User: The target is a DUF3052 domain-containing protein from Candidatus Saccharibacteria bacterium.

Target sequence: MARYSDKSLVNKLGLKTDMTSMFLHAPDEYYEALGIPVQLSDVKQYEFMHAFFTDKSRMAKEAPILVRNLADKGMLWISWPKKSAQKIVPSDITEQDLRDIFLPLGVVDIKVCAVTDVWSGLKFTWRKK

Starting nanobody, numbered sequentially: QVQLVESGGGLVQAGGSLRLSCAASGRSILFYRVGWFRQAQGKEREFVATIDGLSGDTYYTNSVKGRFTISRDDATNTVYLQMNSLKPEDTAIYYCAARPLLTNKVSFPEKDFDYWGQGTQVTVSS

Computed backbone of the complex, before any changes:
């Protein structure tokens, strides 16, 4: 019997197995949907980062640290609960809050998608000069 | 790989204080949750306190709230446990442990911690 993993999430995110990666604060369903083993790379700069937040204040505090550890051509995915999921995962975060917090740090948003039924994701990369 | 070395244990009279240190090497604790666990003779190891390396958020088991304070110093890559108002019941080997900040769960079972120190003995005499 052929094994099936949900490679659609990995493809949506642009995650490749040879990338140095960091995953932060993710729900169990995210790791299940990835369908691959998650291992933390032992590096100072990451080609792929994905962090999950429900609290705007925490996101604002951690954002500069995340961006400082983003490799030159790296992808930084930030996830927050969908408006439709507020009863399941309460959150004070809006999509505009991500832009307000991250754009001043020198990154720009280039893609939005549903990461799971509960969580949205916004992809940032370094702004071109 | 992160390596953890505890220090600061010893013998102290009830009502006294001790400060434990957990010096980490190999990697920054910035992307780790670091915690303290303890094991009294003849008992299972139990959770004491934890700190999130990124946010600084802390959690304590009920029996130590108000008496123990966990903190971190990023410059020295060290986590501290300040133990005040010590009781004979606090006598145990204290272990420092770390896990990556992978999950958003707010529960701290010892099986989730990947890296452990060798422990430091705290003895509180009456």
């Amino acid at each position: 019997m052929a094994r099936y993993s949900d490679k659609s999430l990995v493809n949506k995110l642009g995650l490749k197995t040879d990338m140095t990666s960091m995953f932060l604060h993710a729900p169990d369903e995210y790791y299940e949907a990835l369908g691959i083993p998650v291992q933390l790379s032992d590096v100072k700069q990451y080609e792929f980062m994905h962090a999950f937040f429900t609290d705007k204040s925490r996101m604002a505090k951690e954002a500069p640290i995340l961006v400082r550890n983003l490799a030159d051509k790296g992808m930084l995915w930030i996830s927050w609960p969908k408006k439709s999921a507020q009863k399941i995962v309460p959150s004070d975060i809006t999509e505009q809050d991500l832009r307000d917090i991250f754009l001043p740090l020198g990154v720009v948003d280039i893609k939005v998608c549903a990461v799971t039924d509960v969580w949205s994701g916004l992809k940032f990369t370094w702004r071109k000069k | 790989q992160v390596q953890l070395v505890e220090s600061g244990g010893g013998l102290v009279q009830a009502g006294g204080s001790l400060r434990l240190s957990c010096a980490a090497s190999g990697r920054s604790i910035l992307f780790y949750r670091v915690g303290w666990f303890r094991q009294a003779q003849g008992k299972e190891r139990e959770f004491v306190a934890t700190i999130d390396g990124l946010s600084g958020d802390t959690y304590y088991t009920n029996s130590v709230k108000g008496r123990f304070t966990i903190s971190r110093d990023d410059a020295t890559n060290t986590v501290y446990l300040q133990m005040n108002s010590l009781k004979p019941e606090d006598t145990a080997i204290y272990y420092c442990a770390a896990r990556p900040l992978l999950t958003n769960k707010v529960s701290f079972p010892e099986k989730d911690f990947d890296y452990w120190g060798q422990g430091t003995q705290v003895t509180v005499s009456s």

Expert: Every structure and outcome discussed here is computed rather than measured.

User: For the first round, estimate whether the binder mutations L30F+D52K improve, impair or maintain binding.

Expert: They likely impair it severely. In the parent sequence, the best design so far, binder L30 rests on target I65, and binder D52 forms a salt bridge with target R58. The variant has no reliable pose. Lysine may repel R58, or phenylalanine may crowd I65, but the two effects cannot be separated.

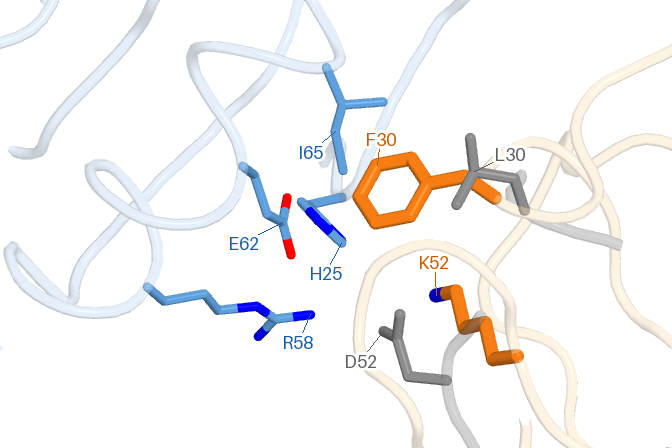
L30F+D52K near target H25, R58, E62 and I65, with old side chains gray, new ones orange and target residues blue. Here and below, any dashes link polar atoms that lie close in one sampled model; the text follows the consensus of the predictions, so the two can differ.

User: Does S55Y hurt binding?

Expert: Yes, predicted binding falls sharply. Binder S55, in CDR2, sits against target R58, and with tyrosine there the complex cannot be modelled with confidence. The ring may be too large for the space.

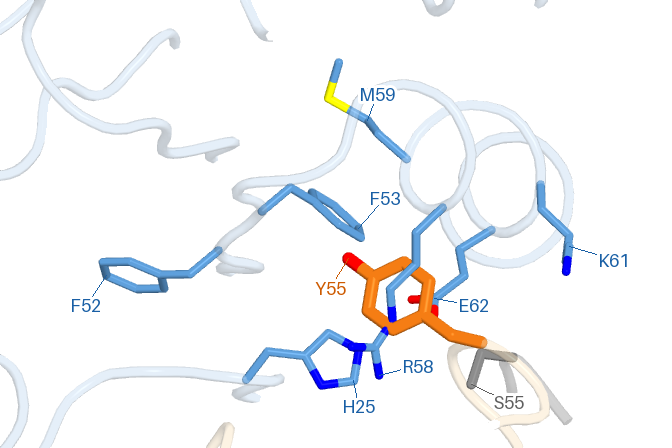
S55Y laid onto the parent's pose, near target R58, K61 and E62.

User: For V34I+D52E+N104I+P109A, indicate the direction of any change in binding.

Expert: Essentially no change is predicted, so the parent sequence stays. Binder positions 34 and 109 make no steady target contact before or after. E52 keeps both the salt bridge to target R58 and the like charge near target E62. I104 keeps the backbone hydrogen bond to target A26 and trades packing on target P27 for W119. Preserving the main interactions may explain the tolerance.

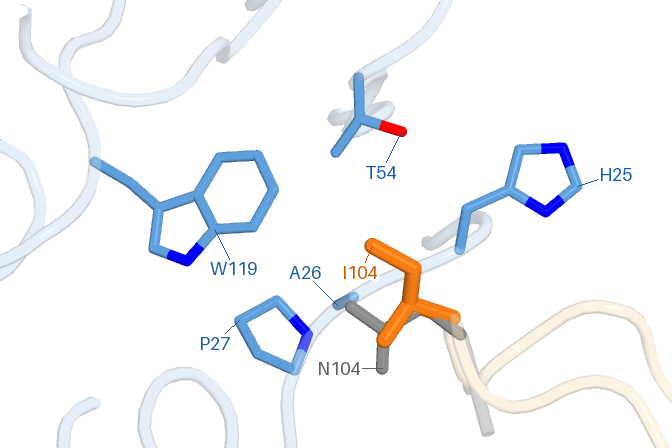
N104I near target H25, A26, P27 and W119.

User: How does binding shift, if at all, with R27K+L101Q?

Expert: It is predicted to shift far downward, leaving no dependable pose. Binder R27 forms a salt bridge with target D42 and hydrogen bonds to target S41 and Y46. Binder L101 lies against target H25, with a hydrogen bond between their backbones. Lysine offers fewer hydrogen bonds and glutamine is more polar than leucine, so either could contribute.

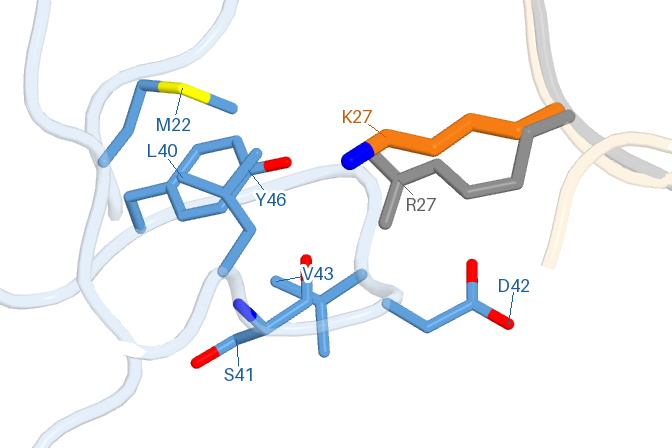
R27K laid onto the parent's pose, near target S41, D42 and Y46.

User: Assess whether L30I+L102Y+T103K+N104D damages binding.

Expert: It does; predicted binding suffers greatly, and no convincing pose emerges. Binder L102 nestles against target F23 and L40 while its backbone bonds to target H25, A26 and Y31. Tyrosine might disrupt that fit. However, binder L30 and N104 also contact the target, and T103 grazes it, so the cause is unresolved.

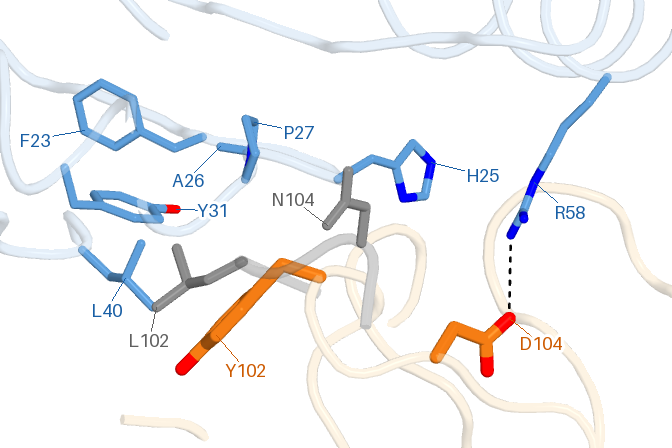
L102Y+N104D near target F23, H25, A26, Y31 and L40.

User: Estimate whether L101M improves, impairs or maintains binding.

Expert: It likely impairs binding. Methionine keeps the packing and backbone hydrogen bond with target H25, and binder D52 is no longer near the like charge of target E62. These contacts do not explain the decline.

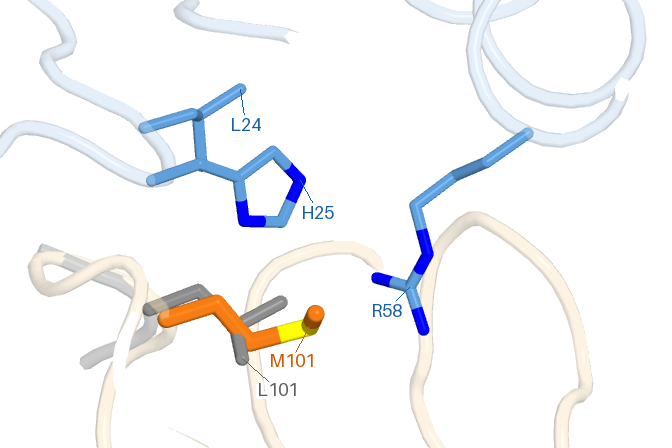
L101M near target L24, H25 and R58.

User: Does S55G hurt binding?

Expert: Yes, the predicted loss is large, and the pose becomes uncertain. Glycine removes the side chain that meets target R58 and may loosen CDR2. Since tyrosine also fares badly, excess bulk alone cannot explain this position's sensitivity.

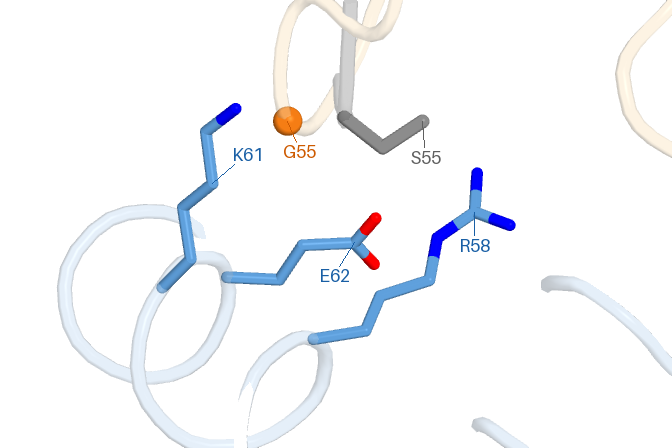
S55G near target R58, K61 and E62.

User: For L54I+L101Y, which way does binding move, if at all?

Expert: Steeply downward in the prediction, with no trustworthy pose. Binder L54 fits against target L24, E62 and I65, and binder L101 against target H25. Isoleucine branches closer to the backbone and tyrosine adds a ring, so either may fit its site poorly.

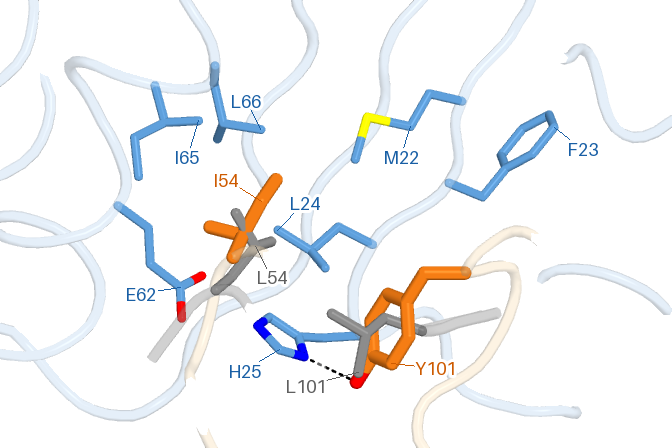
L54I+L101Y near target L24, H25, E62 and I65.

User: Can you tell me whether binding shifts with N104F+K105R?

Expert: Modelled binding shifts far downward. Binder N104 lies along target H25, A26 and P27, with a backbone hydrogen bond to A26; F104 gives these up to contact target R58. R105 loses lysine's faint contact with target D28. Binder R27 also loses its bonds to target D42 and Y46, suggesting that the disturbance spreads beyond CDR3.

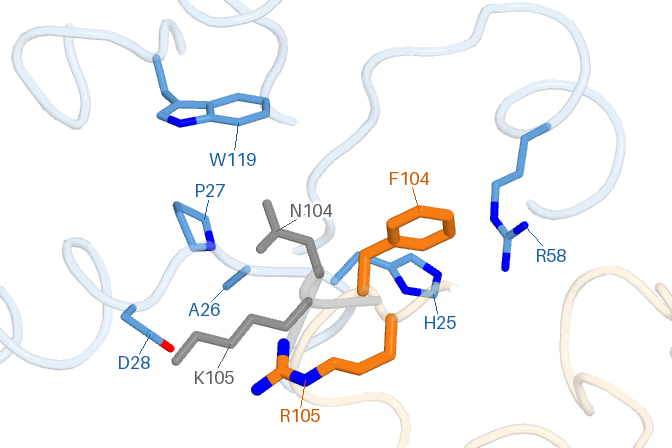
N104F+K105R near target H25, A26, D28 and R58.

User: Assess whether D52S+K105V damages binding.

Expert: It does; computed binding suffers heavily, and the binder cannot be placed reliably. Serine cannot keep the salt bridge to target R58, while binder K105 only brushes target D28. The lost bridge is a plausible cause, though it is not isolated.

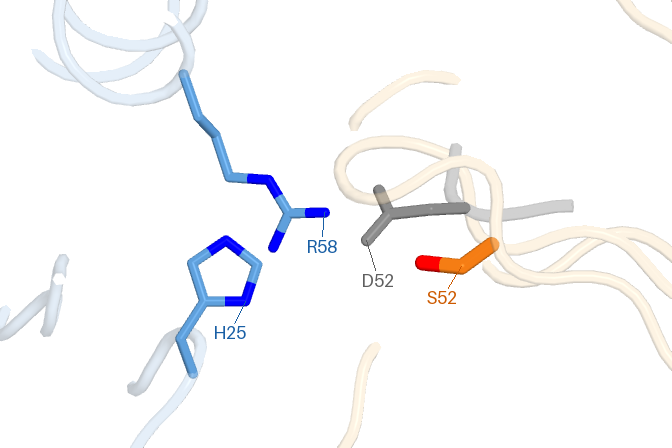
D52S near target H25 and R58.

User: Estimate whether R27M improves, impairs or maintains binding.

Expert: It likely improves binding, and R27M enters the parent sequence. Methionine gives up arginine's salt bridge and hydrogen bonds and only grazes target D42. Elsewhere, binder F31 gains packing on target M49 and binder N104 gains a hydrogen bond to target R58, while binder L30 leaves target I65. Releasing the polar contacts may let the loops settle more favorably.

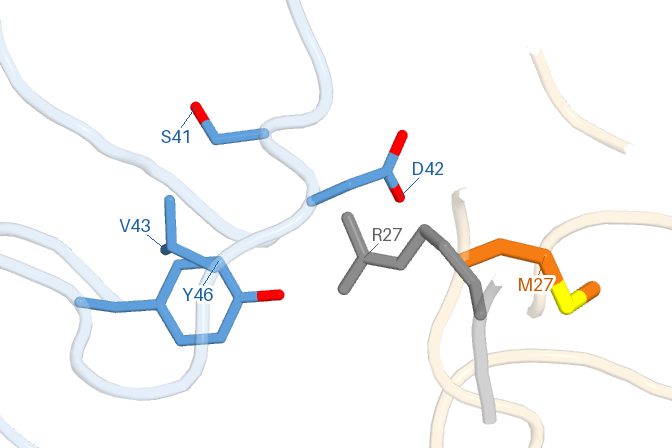
R27M near target S41, D42 and Y46.

User: Does M27V+F31L+L101R+L102V hurt binding?

Expert: Yes, a severe loss is expected, with no credible pose. Binder F31 sits among target M22, L24, Y46, M49 and N69, and binder L102 among target F23, Y31 and L40. Smaller side chains may underfill these largely hydrophobic sites, although the new charge at 101 or valine at 27 could also matter.

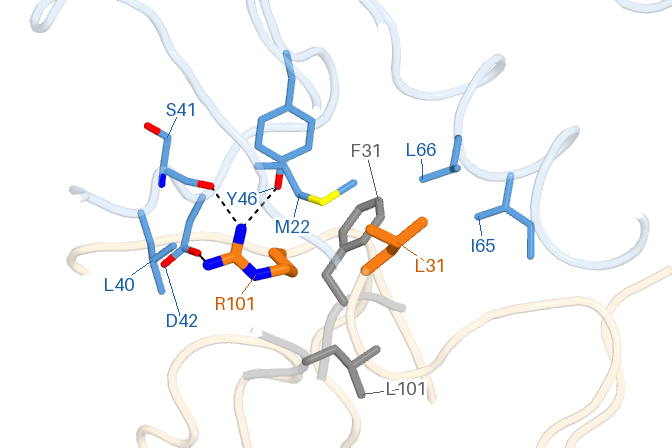
F31L+L101R near target M22, L40, Y46 and I65.

User: For F31N+L54G+L101K+L102I, indicate the direction of any change.

Expert: Downward: predicted binding deteriorates greatly, and the pose is unresolved. Asparagine replaces the binder's ring at 31, and glycine removes the side chain touching target L24, E62, I65 and L66. Lost hydrophobic packing is a reasonable inference, but two CDR3 residues that bond to target H25 change as well.

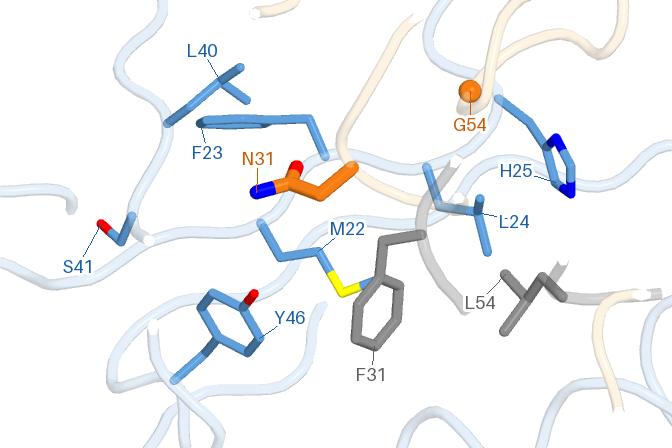
F31N+L54G near target M22, L24 and Y46.

User: How does binding shift, if at all, with N104P+P109A?

Expert: It is predicted to shift upward, and both mutations join the parent sequence. Binder P104 still rests on target H25 but loses the hydrogen bond to target R58, while position 109 still makes no steady contact. The contacts do not explain the gain. Proline at 104 might stiffen CDR3 in a useful shape, but neither mutation is tested alone.

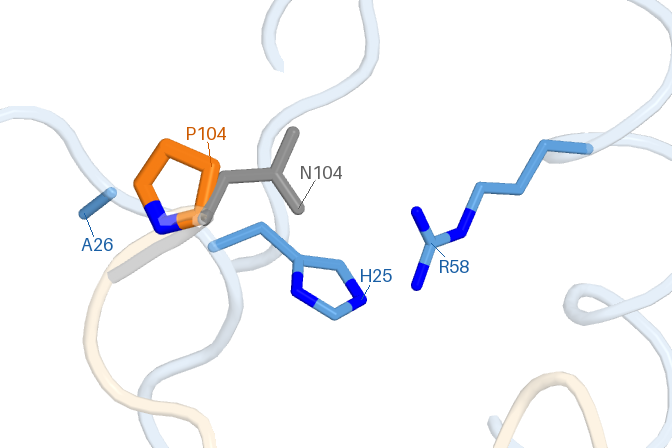
N104P near target H25, A26 and R58.

User: Assess whether Y32L+D52E+P100L+L102M damages binding.

Expert: It doesn't; predicted binding improves, and all four are carried forward. Binder L100 meets target L40, as proline does. M102 keeps the backbone hydrogen bonds and the packing on target Y31 and L40, though not F23. L32 and E52 make no steady contact, so the salt bridge to target R58 disappears along with the like charge near target E62.

Elsewhere, binder M27 gains target M22 and binder L54 gains target L66, while binder D74 loses a salt bridge to target R68. Better hydrophobic packing may outweigh the lost bridges, but no single mutation can take the credit.

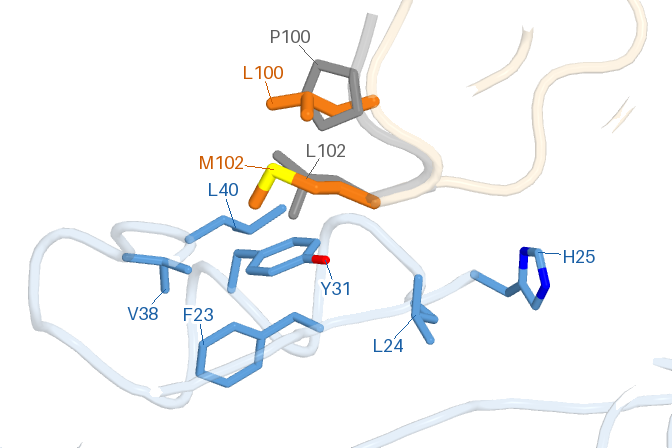
P100L+L102M near target F23, H25, Y31 and L40.

User: Estimate whether L30F+F31I+S55R+T103P improves, impairs or maintains binding.

Expert: It likely impairs binding severely, and no reliable pose remains. Binder L30 leans on target I65 and F31 occupies the site around target M49, whereas binder S55 and T103 only skim the surface. Altered CDR1 packing, a bulky charge at 55 or a constrained backbone at 103 could each be responsible.

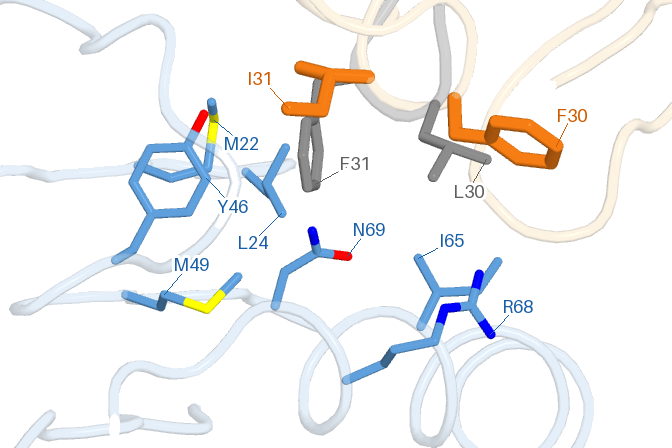
L30F+F31I laid onto the parent's pose, near target M22, M49, I65 and N69.

User: Does M27L+L101F hurt binding?

Expert: Yes, modelled binding weakens. Binder L27 only brushes target M22, where methionine packs, and binder L54 loses target L66. F101 keeps both interactions with target H25. The lost packing may explain the decline, though either mutation could cause it.

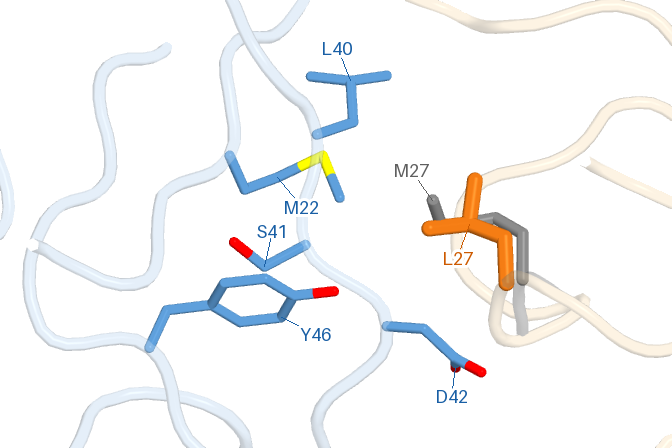
M27L near target M22, L40, D42 and Y46.

User: For L101R+P104L, indicate the direction of any change.

Expert: Sharply downward, according to the prediction. Binder R101 leaves target H25, and the backbone bond there, for target Y31. L104 keeps target H25 and adds F53 and T54. Binder M102 loses its hydrogen bonds to target A26 and Y31 and its packing on Y31, suggesting that CDR3 slips out of alignment.

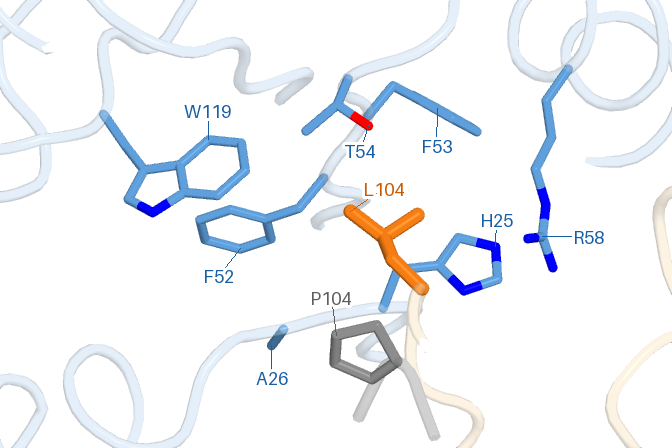
P104L near target H25, F53 and T54.

User: Which design comes out best overall?

Expert: The one carrying R27M+Y32L+D52E+P100L+L102M+N104P+P109A. It is predicted to bind far better than the starting nanobody, and its interface is modelled with confidence.

Final sequence: QVQLVESGGGLVQAGGSLRLSCAASGMSILFLRVGWFRQAQGKEREFVATIEGLSGDTYYTNSVKGRFTISRDDATNTVYLQMNSLKPEDTAIYYCAARLLMTPKVSFAEKDFDYWGQGTQVTVSS

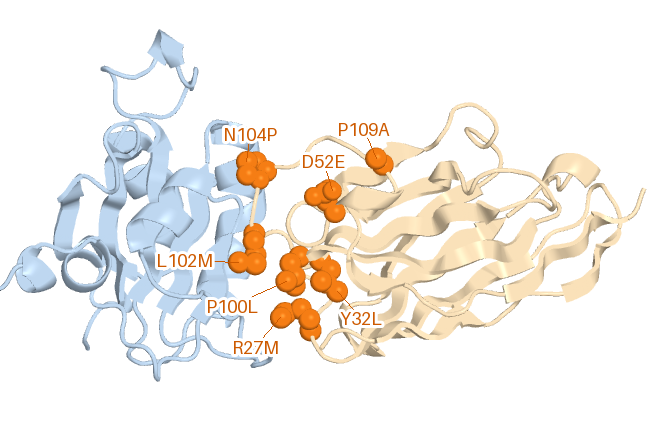
The whole final complex, with the target pale blue, the binder pale orange and side chains that differ from the start as orange spheres.

User: What does this target want from a binder?

Expert: The predictions favor hydrophobic packing around a CDR3 backbone that hydrogen-bonds to target H25, A26 and Y31. Binder positions 101 and 102 supply those bonds, with leucine preferred at 101 and methionine or leucine suiting 102. Beside them, binder L100 covers target L40 and binder P104 meets target H25.

In CDR1, they favor aromatic F31 among target M22, L24, Y46 and M49, leucine at 30 against target I65, and methionine over arginine at 27. In CDR2, they favor L54 against target L24, I65 and L66, with serine at 55. Binder D57 forms a salt bridge with target K61 in the final model, though no round tests it.

The predictions argue against tyrosine or glycine at 55 and against replacing L101, even with methionine. Replacing L30, F31 or L54 also looks risky, although that evidence comes only from combined mutations. The starting salt bridges to target D42 and R58 appear expendable when packing improves elsewhere.